Scientist: Which surface of the target, the protein archease, does this nanobody cover?

Colleague: An exposed loop and the strands beside it, where charged and hydrophobic side chains mix. The structures and binding effects here all come from computation, not measurement.

Scientist: The target sequence is MRWEETEHTADVGIRAYGQTAGELFANAAEGMFSLVADLDGVRPVGEVEVRVTADDAPSLLVKWLSDLLYLHETEHLLFRSFDVRIEGTSLQGKARGEAIDKERHELKLVIKAVTYHRLSVDLERGVAEIIFDI

The starting binder is QVQLVESGGGLVQAGDSLRLSCAASGLTLSKYVMGWFRQAPGREREFVASIWWSDGETYGTDSVKGRFAISRDNAKNTMYLQMNSLKPEDTAVYYCAAKKSTSGINDFDYWGQGTQVTVSS

The two are predicted to dock like this:
């Protein structure tokens, strides 16, 4: 299992899994975008690169997801596949997808922000929990 | 000069298989995403499948998923489309296309002239 939706009263969250930190962060991104759209129809024919650093793993995860969300909002992109390399608290990520096509893509939720609310990243267990502001 | 040359098309029966080839020249393919598109008479050209040359990531649309497989041969600078369980609705001109991997969301840059696939019932 790479990720799953978690139950909340007013917001939406995910729990992501990974055997490495890079895999965990990639699966978290997949989970976030699966809430935004049906990714089966998103063609991974374009790529963007994201480079971020942070003070700790939870902050690094928020920056990673927030940068992708920003690109989605400002460049009108959807992403379906992710490759993440983490060294310490530095991250180099690639996200593949395409421009939003309202005729082909099934959009779901609008995510306003990645939050720190009950945010957890457990690299030893390979589990992260994230709640999104909708 | 960039050239993409398709081959392997033809007339086949429903249920048959075909393998299309796209020989590429004039490109450093490790910097490209390669794709197959098709166009049936009176319809718009549609995306079929793609492969990232650098790491081999593939994708195919739902209509061909499980029946078509895209692959590459680095030594021959050649992309393939293995088409199994062909249906009459797969009848189209099939085009090879290439897009520079660093170009972001831009359209495919280079196109072949196409090869006809006709599937009779």
């Amino acid at each position: 299992m790479r990720w799953e939706e978690t139950e909340h009263t007013a917001d939406v969250g995910i729990r992501a899994y990974g055997q490495t930190a890079g895999e965990l962060f990639a699966n978290a991104a997949e989970g976030m975008f699966s809430l935004v759209a049906d990714l089966d129809g998103v063609r991974p024919v374009g790529e963007v690169e994201v480079r971020v650093t942070a003070d700790d793993a939870p902050s690094l995860l928020v920056k990673w997801l927030s940068d992708l969300l920003y690109l989605h909002e400002t460049e009108h992109l959807l992403f379906r596949s992710f490759d993440v390399r983490i060294e310490g608290t530095s991250l180099q990520g690639k996200a593949r997808g395409e421009a939003i096509d309202k005729e082909r893509h099934e959009l779901k939720l609008v995510i306003k922000a990645v939050t720190y609310h009950r945010l957890s990243v457990d690299l030893e267990r390979g589990v992260a929990e994230i709640i999104f502001d909708i | 000069q960039v050239q993409l040359v398709e081959s392997g098309g033809g007339l086949v029966q429903a249920g048959d298989s075909l393998r299309l080839s796209c020989a590429a020249s004039g490109l450093t393919l490790s910097k490209y995403v390669m794709g197959w598109f098709r166009q049936a008479p009176g319809r718009e050209r549609e995306f079929v499948a793609s492969i990232w040359w650098s790491d081999g990531e593939t994708y195919g649309t739902d209509s061909v998923k499980g029946r078509f497989a895209i692959s590459r041969d680095n030594a021959k600078n050649t992309m393939y489309l293995q088409m199994n369980s062909l249906k009459p609705e797969d009848t189209a001109v099939y085009y090879c296309a290439a897009k520079k991997s660093t170009s972001g969301i831009n359209d495919f840059d280079y196109w072949g002239q196409g090869t006809q696939v006709t599937v009779s019932s």

Numbering runs sequentially along each chain, not by an antibody scheme. The first mutant combines T58->S in CDR2 and S101->L in CDR3. T58 has no stable partner, and S101 grazes target E47. Does this weaken or strengthen the grip?

Colleague: It strengthens the predicted grip, so this becomes the working design. Neither new residue makes a lasting contact, but binder N106 gains hydrogen bonds to target E98 and the A99 backbone, while binder K99 loses one to the V45 backbone. The benefit may be indirect, and neither mutation can be credited alone.

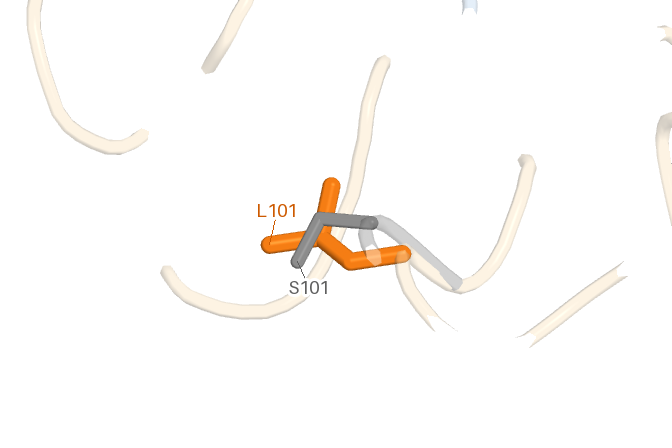
S101->L, with no target residue near enough to draw; close-ups show old side chains gray, new ones orange and target residues blue. Throughout, dashed lines are the polar contacts of just the one model drawn; the description keeps to bonds found in a majority of the models.

Scientist: Binder W52, in CDR2, lies against target P44 through E47 and R96, and hydrogen-bonds to the P44 backbone. In what direction, if any, would W52->F move binding?

Colleague: Downward, in the prediction. Phenylalanine keeps P44, V45 and R96 but loses G46 and E47, and lacks the indole NH for the hydrogen bond. Those losses probably matter while nothing compensates for them.

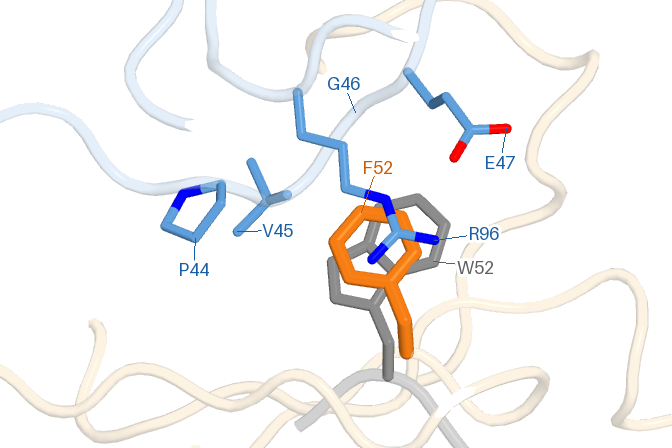
W52->F beside target P44 through E47 and R96.

Scientist: Binder Y59, also in CDR2, hydrogen-bonds to the target's D40 backbone and rests on V42, R43, P44 and R80. Would you tag Y59->E better, worse or a tie?

Colleague: Far worse, as modelled, with no reliable placement of the binder. Glutamate might seem suited to the arginines, but probably cannot replace a broad ring with a hydroxyl at its tip.

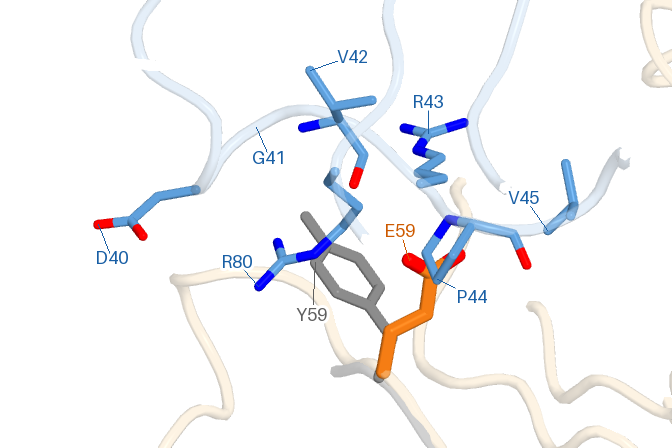
Y59->E, overlaid on the earlier pose, near target D40 through V45 and R80.

Scientist: I'm thinking about N106->R in CDR3, where asparagine bonds to target E98 and the A99 backbone. Worth it?

Colleague: Probably not; binding is predicted to fall. Arginine finds no lasting partner despite the nearby glutamate, perhaps being too long for that spot. Binder K99 regains its V45 bond, apparently without making up the loss.

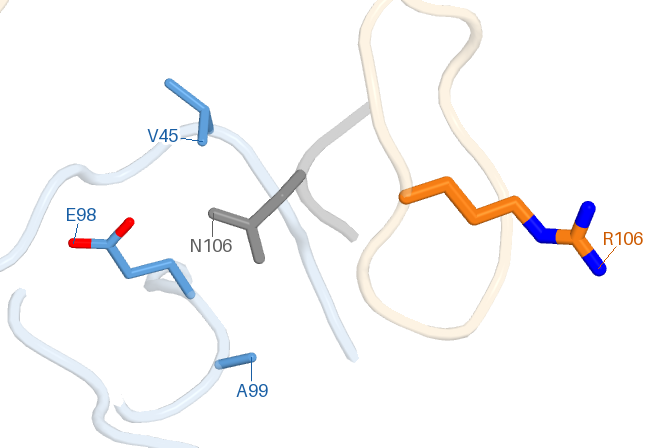
N106->R near target V45, E98 and A99.

Scientist: Binder S54 only brushes target R96, while Y59 spans the patch from D40 to P44, plus R80. Which way does binding move with S54->H and Y59->L together?

Colleague: Sharply downward in the prediction, and the binder's position becomes uncertain. Histidine may contribute, but both replacements of Y59 fare badly, suggesting that hydrophobicity alone cannot stand in for tyrosine.

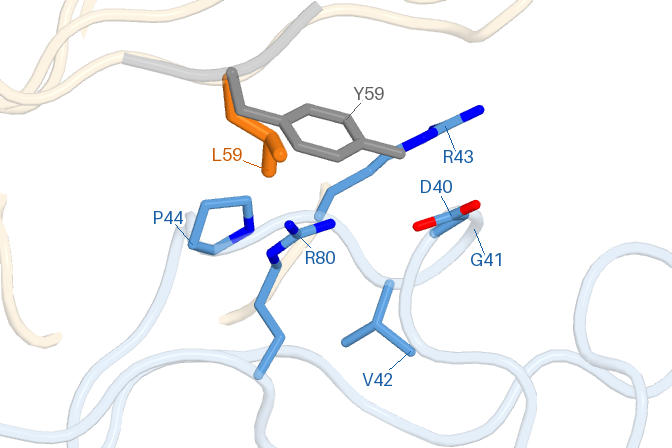
Y59->L, overlaid on the earlier pose, near target D40 through P44 and R80.

Scientist: Binder I105, in CDR3, touches target G46, L77, E98 and A99. Does I105->F make the association less stable?

Colleague: No, it is predicted to be more stable, and this becomes the working design. The ring keeps G46, L77 and E98 and reaches E47, V48 and G97. Fuller coverage of this partly hydrophobic patch seems to outweigh losing binder N106's hydrogen bonds.

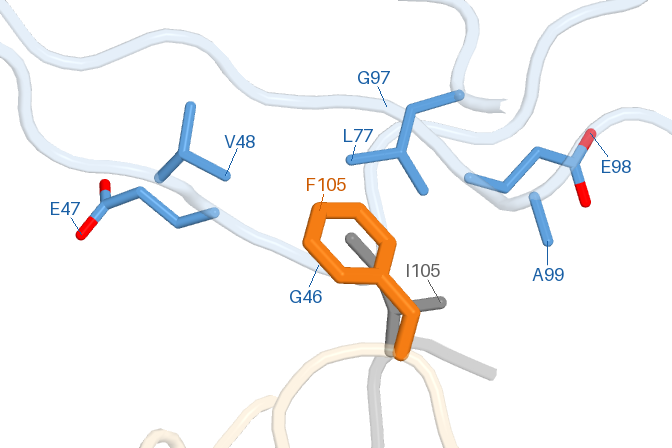
I105->F among target G46 through V48, L77 and G97 through A99.

Scientist: Next door, binder S103 has no regular contact and G104 skims target V45 and G46. Do S103->D and G104->F weaken or strengthen the grip?

Colleague: They weaken the computed grip. D103 finds no partner. F104 covers target G46 through V48, L77, F79, G97 and E98, but binder F105 loses G46 through V48. The rings may be competing for one site, though the aspartate's role isn't isolated.

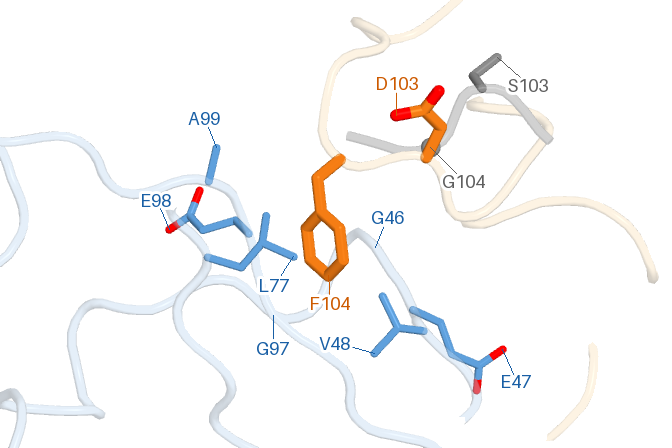
G104->F and S103->D, with the earlier binder overlaid on the new pose, near target G46 through V48, L77 and G97 through A99.

Scientist: Consider W52->I, T102->K, G104->F and F105->S together. W52 lies along the target's P44 loop and R96, T102 is free, G104 skims V45 and G46, and F105 occupies the L77 patch. Where, if anywhere, does binding move?

Colleague: Upward, by prediction, giving a new working design with a shifted pose. F104 takes over the patch and adds target F79, while S105 sits free. I52 keeps only R96, K102 grazes E47, and binder L101 now touches G46 and pairs backbone to backbone with E47. One ring without a rival plausibly fits better, but no single mutation earns the credit.

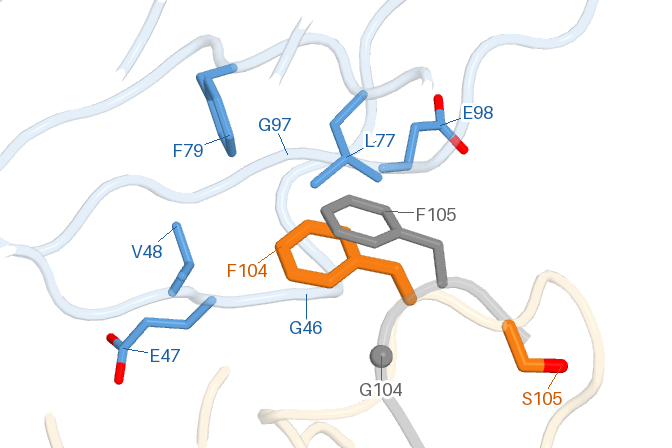
G104->F and F105->S, with the earlier binder overlaid on the new pose, near target G46 through V48, L77, F79, G97 and E98.

Scientist: Binder L101 has those G46 and E47 contacts, and K102 just reaches target E47. Is L101->V with K102->R better, worse or a tie?

Colleague: A predicted tie, so the working design stands. Valine gives up the packing but keeps the backbone bond, and arginine stays peripheral. A new backbone bond from binder F104 to target A99 may compensate.

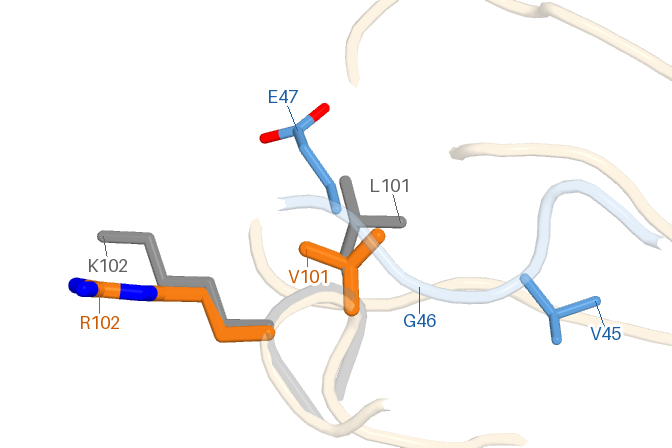
L101->V and K102->R near target V45, G46 and E47.

Scientist: What about D55->F, E57->I, L101->T and F104->I? In CDR2, D55 and E57 form salt bridges with target R96, and E57 also meets P44 and S81. L101 lies along E47, and F104 fills the L77 patch. Worth it?

Colleague: Probably not; a large drop is predicted. Both salt bridges go, leaving F55 against target K94 and I57 against R96. T101 keeps its backbone bond, but I104 touches only L77. Losing the ring's coverage is a likely cause, perhaps compounded by the missing charges.

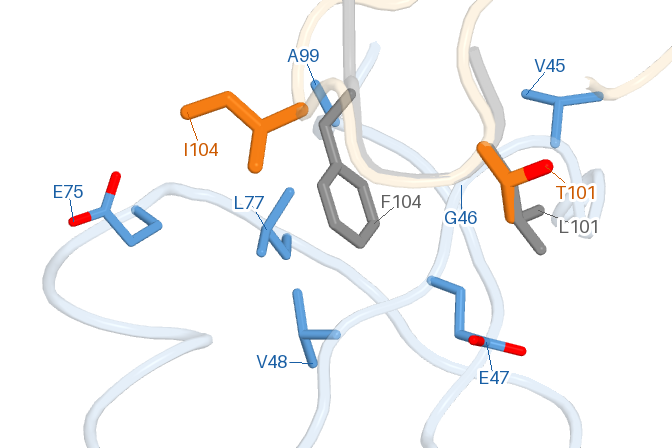
F104->I and L101->T near target V45 through V48, E75, L77 and A99.

Scientist: Now take L101->G, S103->T, F104->M and N106->D. L101 and F104 hold the contacts just described, S103 brushes target V45 and G46, and N106 brushes E98 and A99. Which direction does binding move?

Colleague: Steeply downward, as computed, with no dependable pose to inspect. Losing the ring and loosening CDR3 with glycine are plausible causes, but can't be separated from the other mutations.

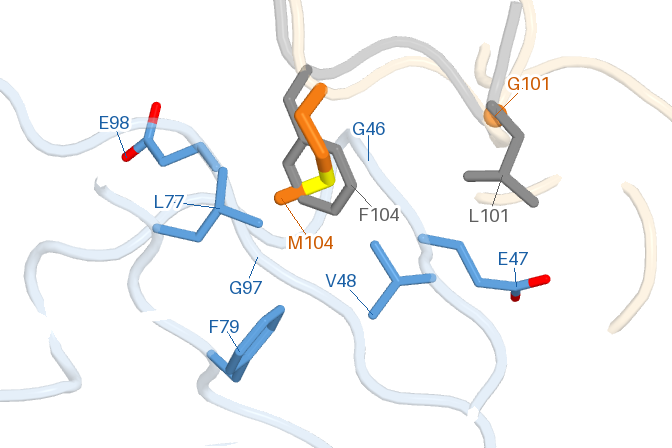
F104->M and L101->G near target G46 through V48, L77, F79, G97 and E98.

Scientist: Binder S54 sits at the fringe of target R96. Does S54->A make the complex less stable?

Colleague: No, predicted stability is about the same. Alanine makes no lasting contact, so the hydroxyl seems dispensable.

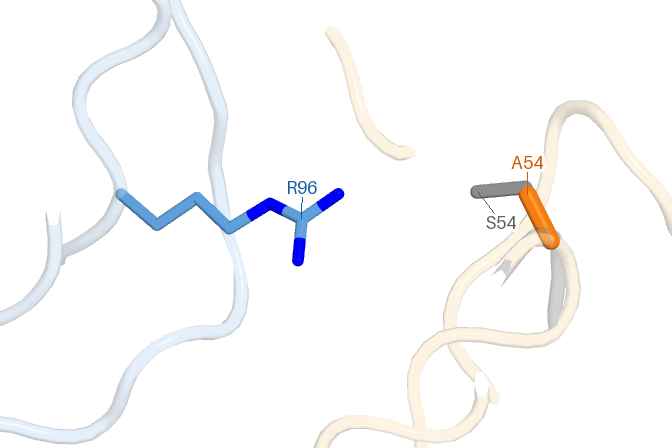
S54->A beside target R96.

Scientist: Binder E57 meets target P44, S81 and R96, and L101 meets G46 and E47. Do E57->W and L101->Y strengthen or weaken the grip?

Colleague: Neither; the modelled grip is essentially unchanged. Tryptophan lies against the same residues, and Y101 keeps the backbone bond. Both salt bridges vanish, as does binder Y59's bond to D40, so the new packing may offset the polar losses.

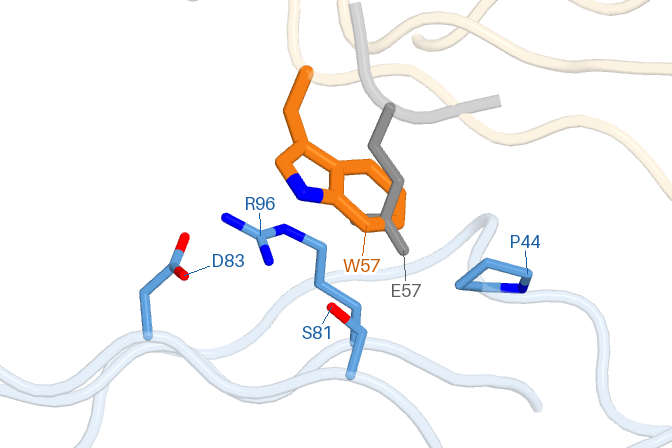
E57->W near target P44, S81, D83 and R96.

Scientist: Binder S103 skims target V45 and G46, and F104 fills the L77 patch. In what direction, if any, would S103->D with F104->W move binding?

Colleague: It is expected to stay put. D103 remains marginal, while tryptophan covers the same patch and adds a hydrogen bond to the target's E47 backbone. Either aromatic seems to fit.

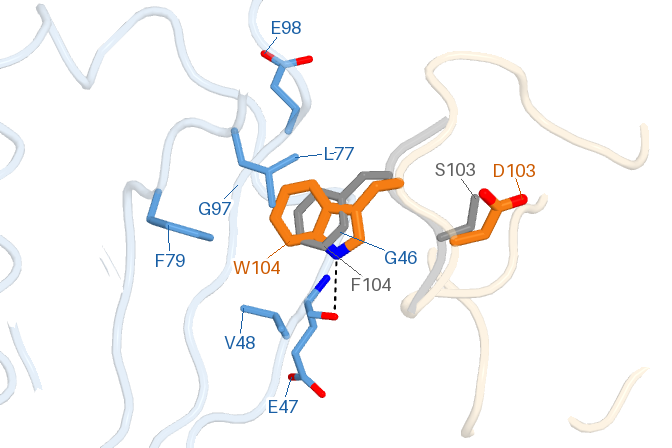
F104->W and S103->D near target G46 through V48, L77, F79, G97 and E98.

Scientist: How would you tag E57->P, given that glutamate's ties to target P44, S81 and R96: better, worse or a tie?

Colleague: A tie, in the prediction. Proline hardly reaches R96, and binder D55 loses its salt bridge too. Binder Y59 loses V42 and R43 but gains a hydrogen bond to R80. The contacts don't fully explain this tolerance, but the bridges appear dispensable.

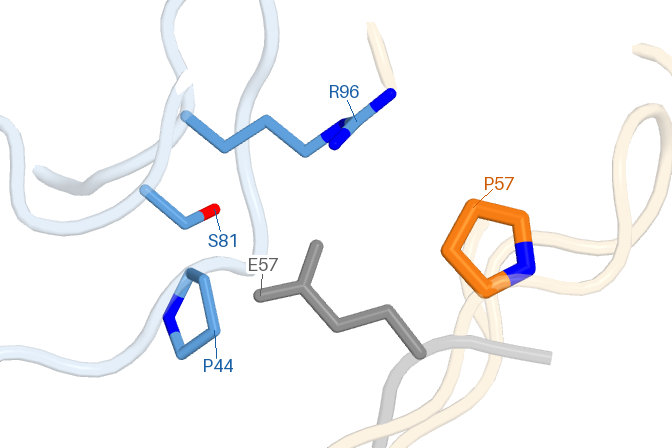
E57->P near target P44, S81 and R96.

Scientist: I'm thinking about L101->Q, where leucine rests on target G46 and E47 and bonds to the E47 backbone. Worth it?

Colleague: Probably not; weaker binding is predicted. Glutamine keeps the backbone bond and adds another to E47, but leaves G46, while binder E57 and K99 lose packing against P44 and V45. The extra bond may not repay the cost of pulling a polar group out of water.

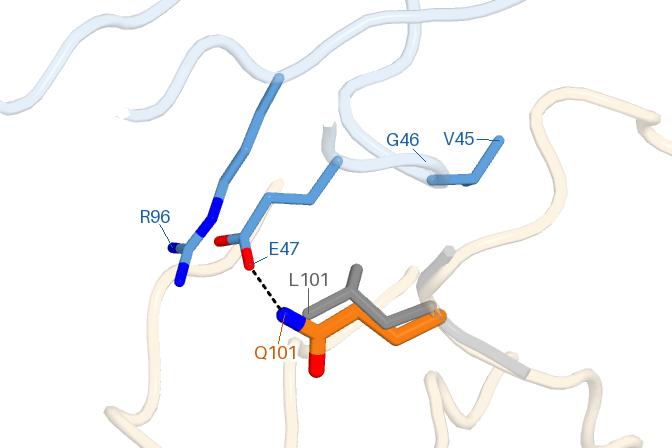
L101->Q near target V45 through E47 and R96.

Scientist: Which design comes out best overall?

Colleague: The working design, carrying W52->I, T58->S, S101->L, T102->K, G104->F and I105->S. It has a confidently modelled interface and is predicted to bind far better than the start.

Its sequence is QVQLVESGGGLVQAGDSLRLSCAASGLTLSKYVMGWFRQAPGREREFVASIIWSDGESYGTDSVKGRFAISRDNAKNTMYLQMNSLKPEDTAVYYCAAKKLKSFSNDFDYWGQGTQVTVSS

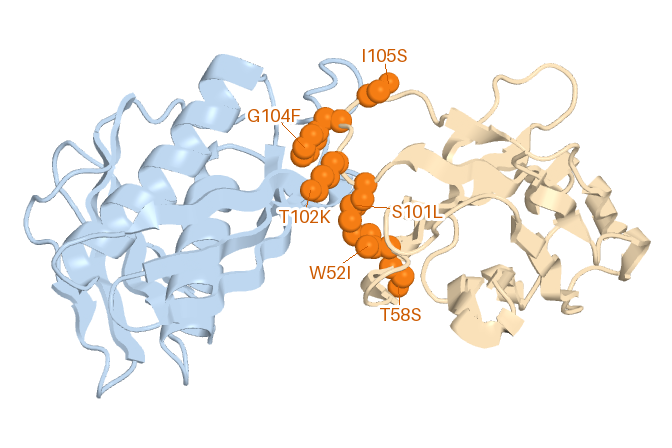
The whole final complex, with the target pale blue, the binder pale orange and side chains that differ from the start as orange spheres.

Scientist: So what does this target want from a binder?

Colleague: The predictions favor tyrosine at binder position 59, against target D40 through P44 and R80, and one large CDR3 aromatic, phenylalanine or tryptophan at 104, on the patch around V48, L77 and F79. Between them, binder K99 holds the target's V45 backbone, and position 101 pairs with the E47 backbone, where leucine, valine and tyrosine all appear acceptable. Binder positions 54 and 57 tolerate change, and the salt bridges to target R96 look optional. The predictions argue against replacing Y59, putting glutamine at 101, crowding rings into both 104 and 105, or leaving that patch without an aromatic.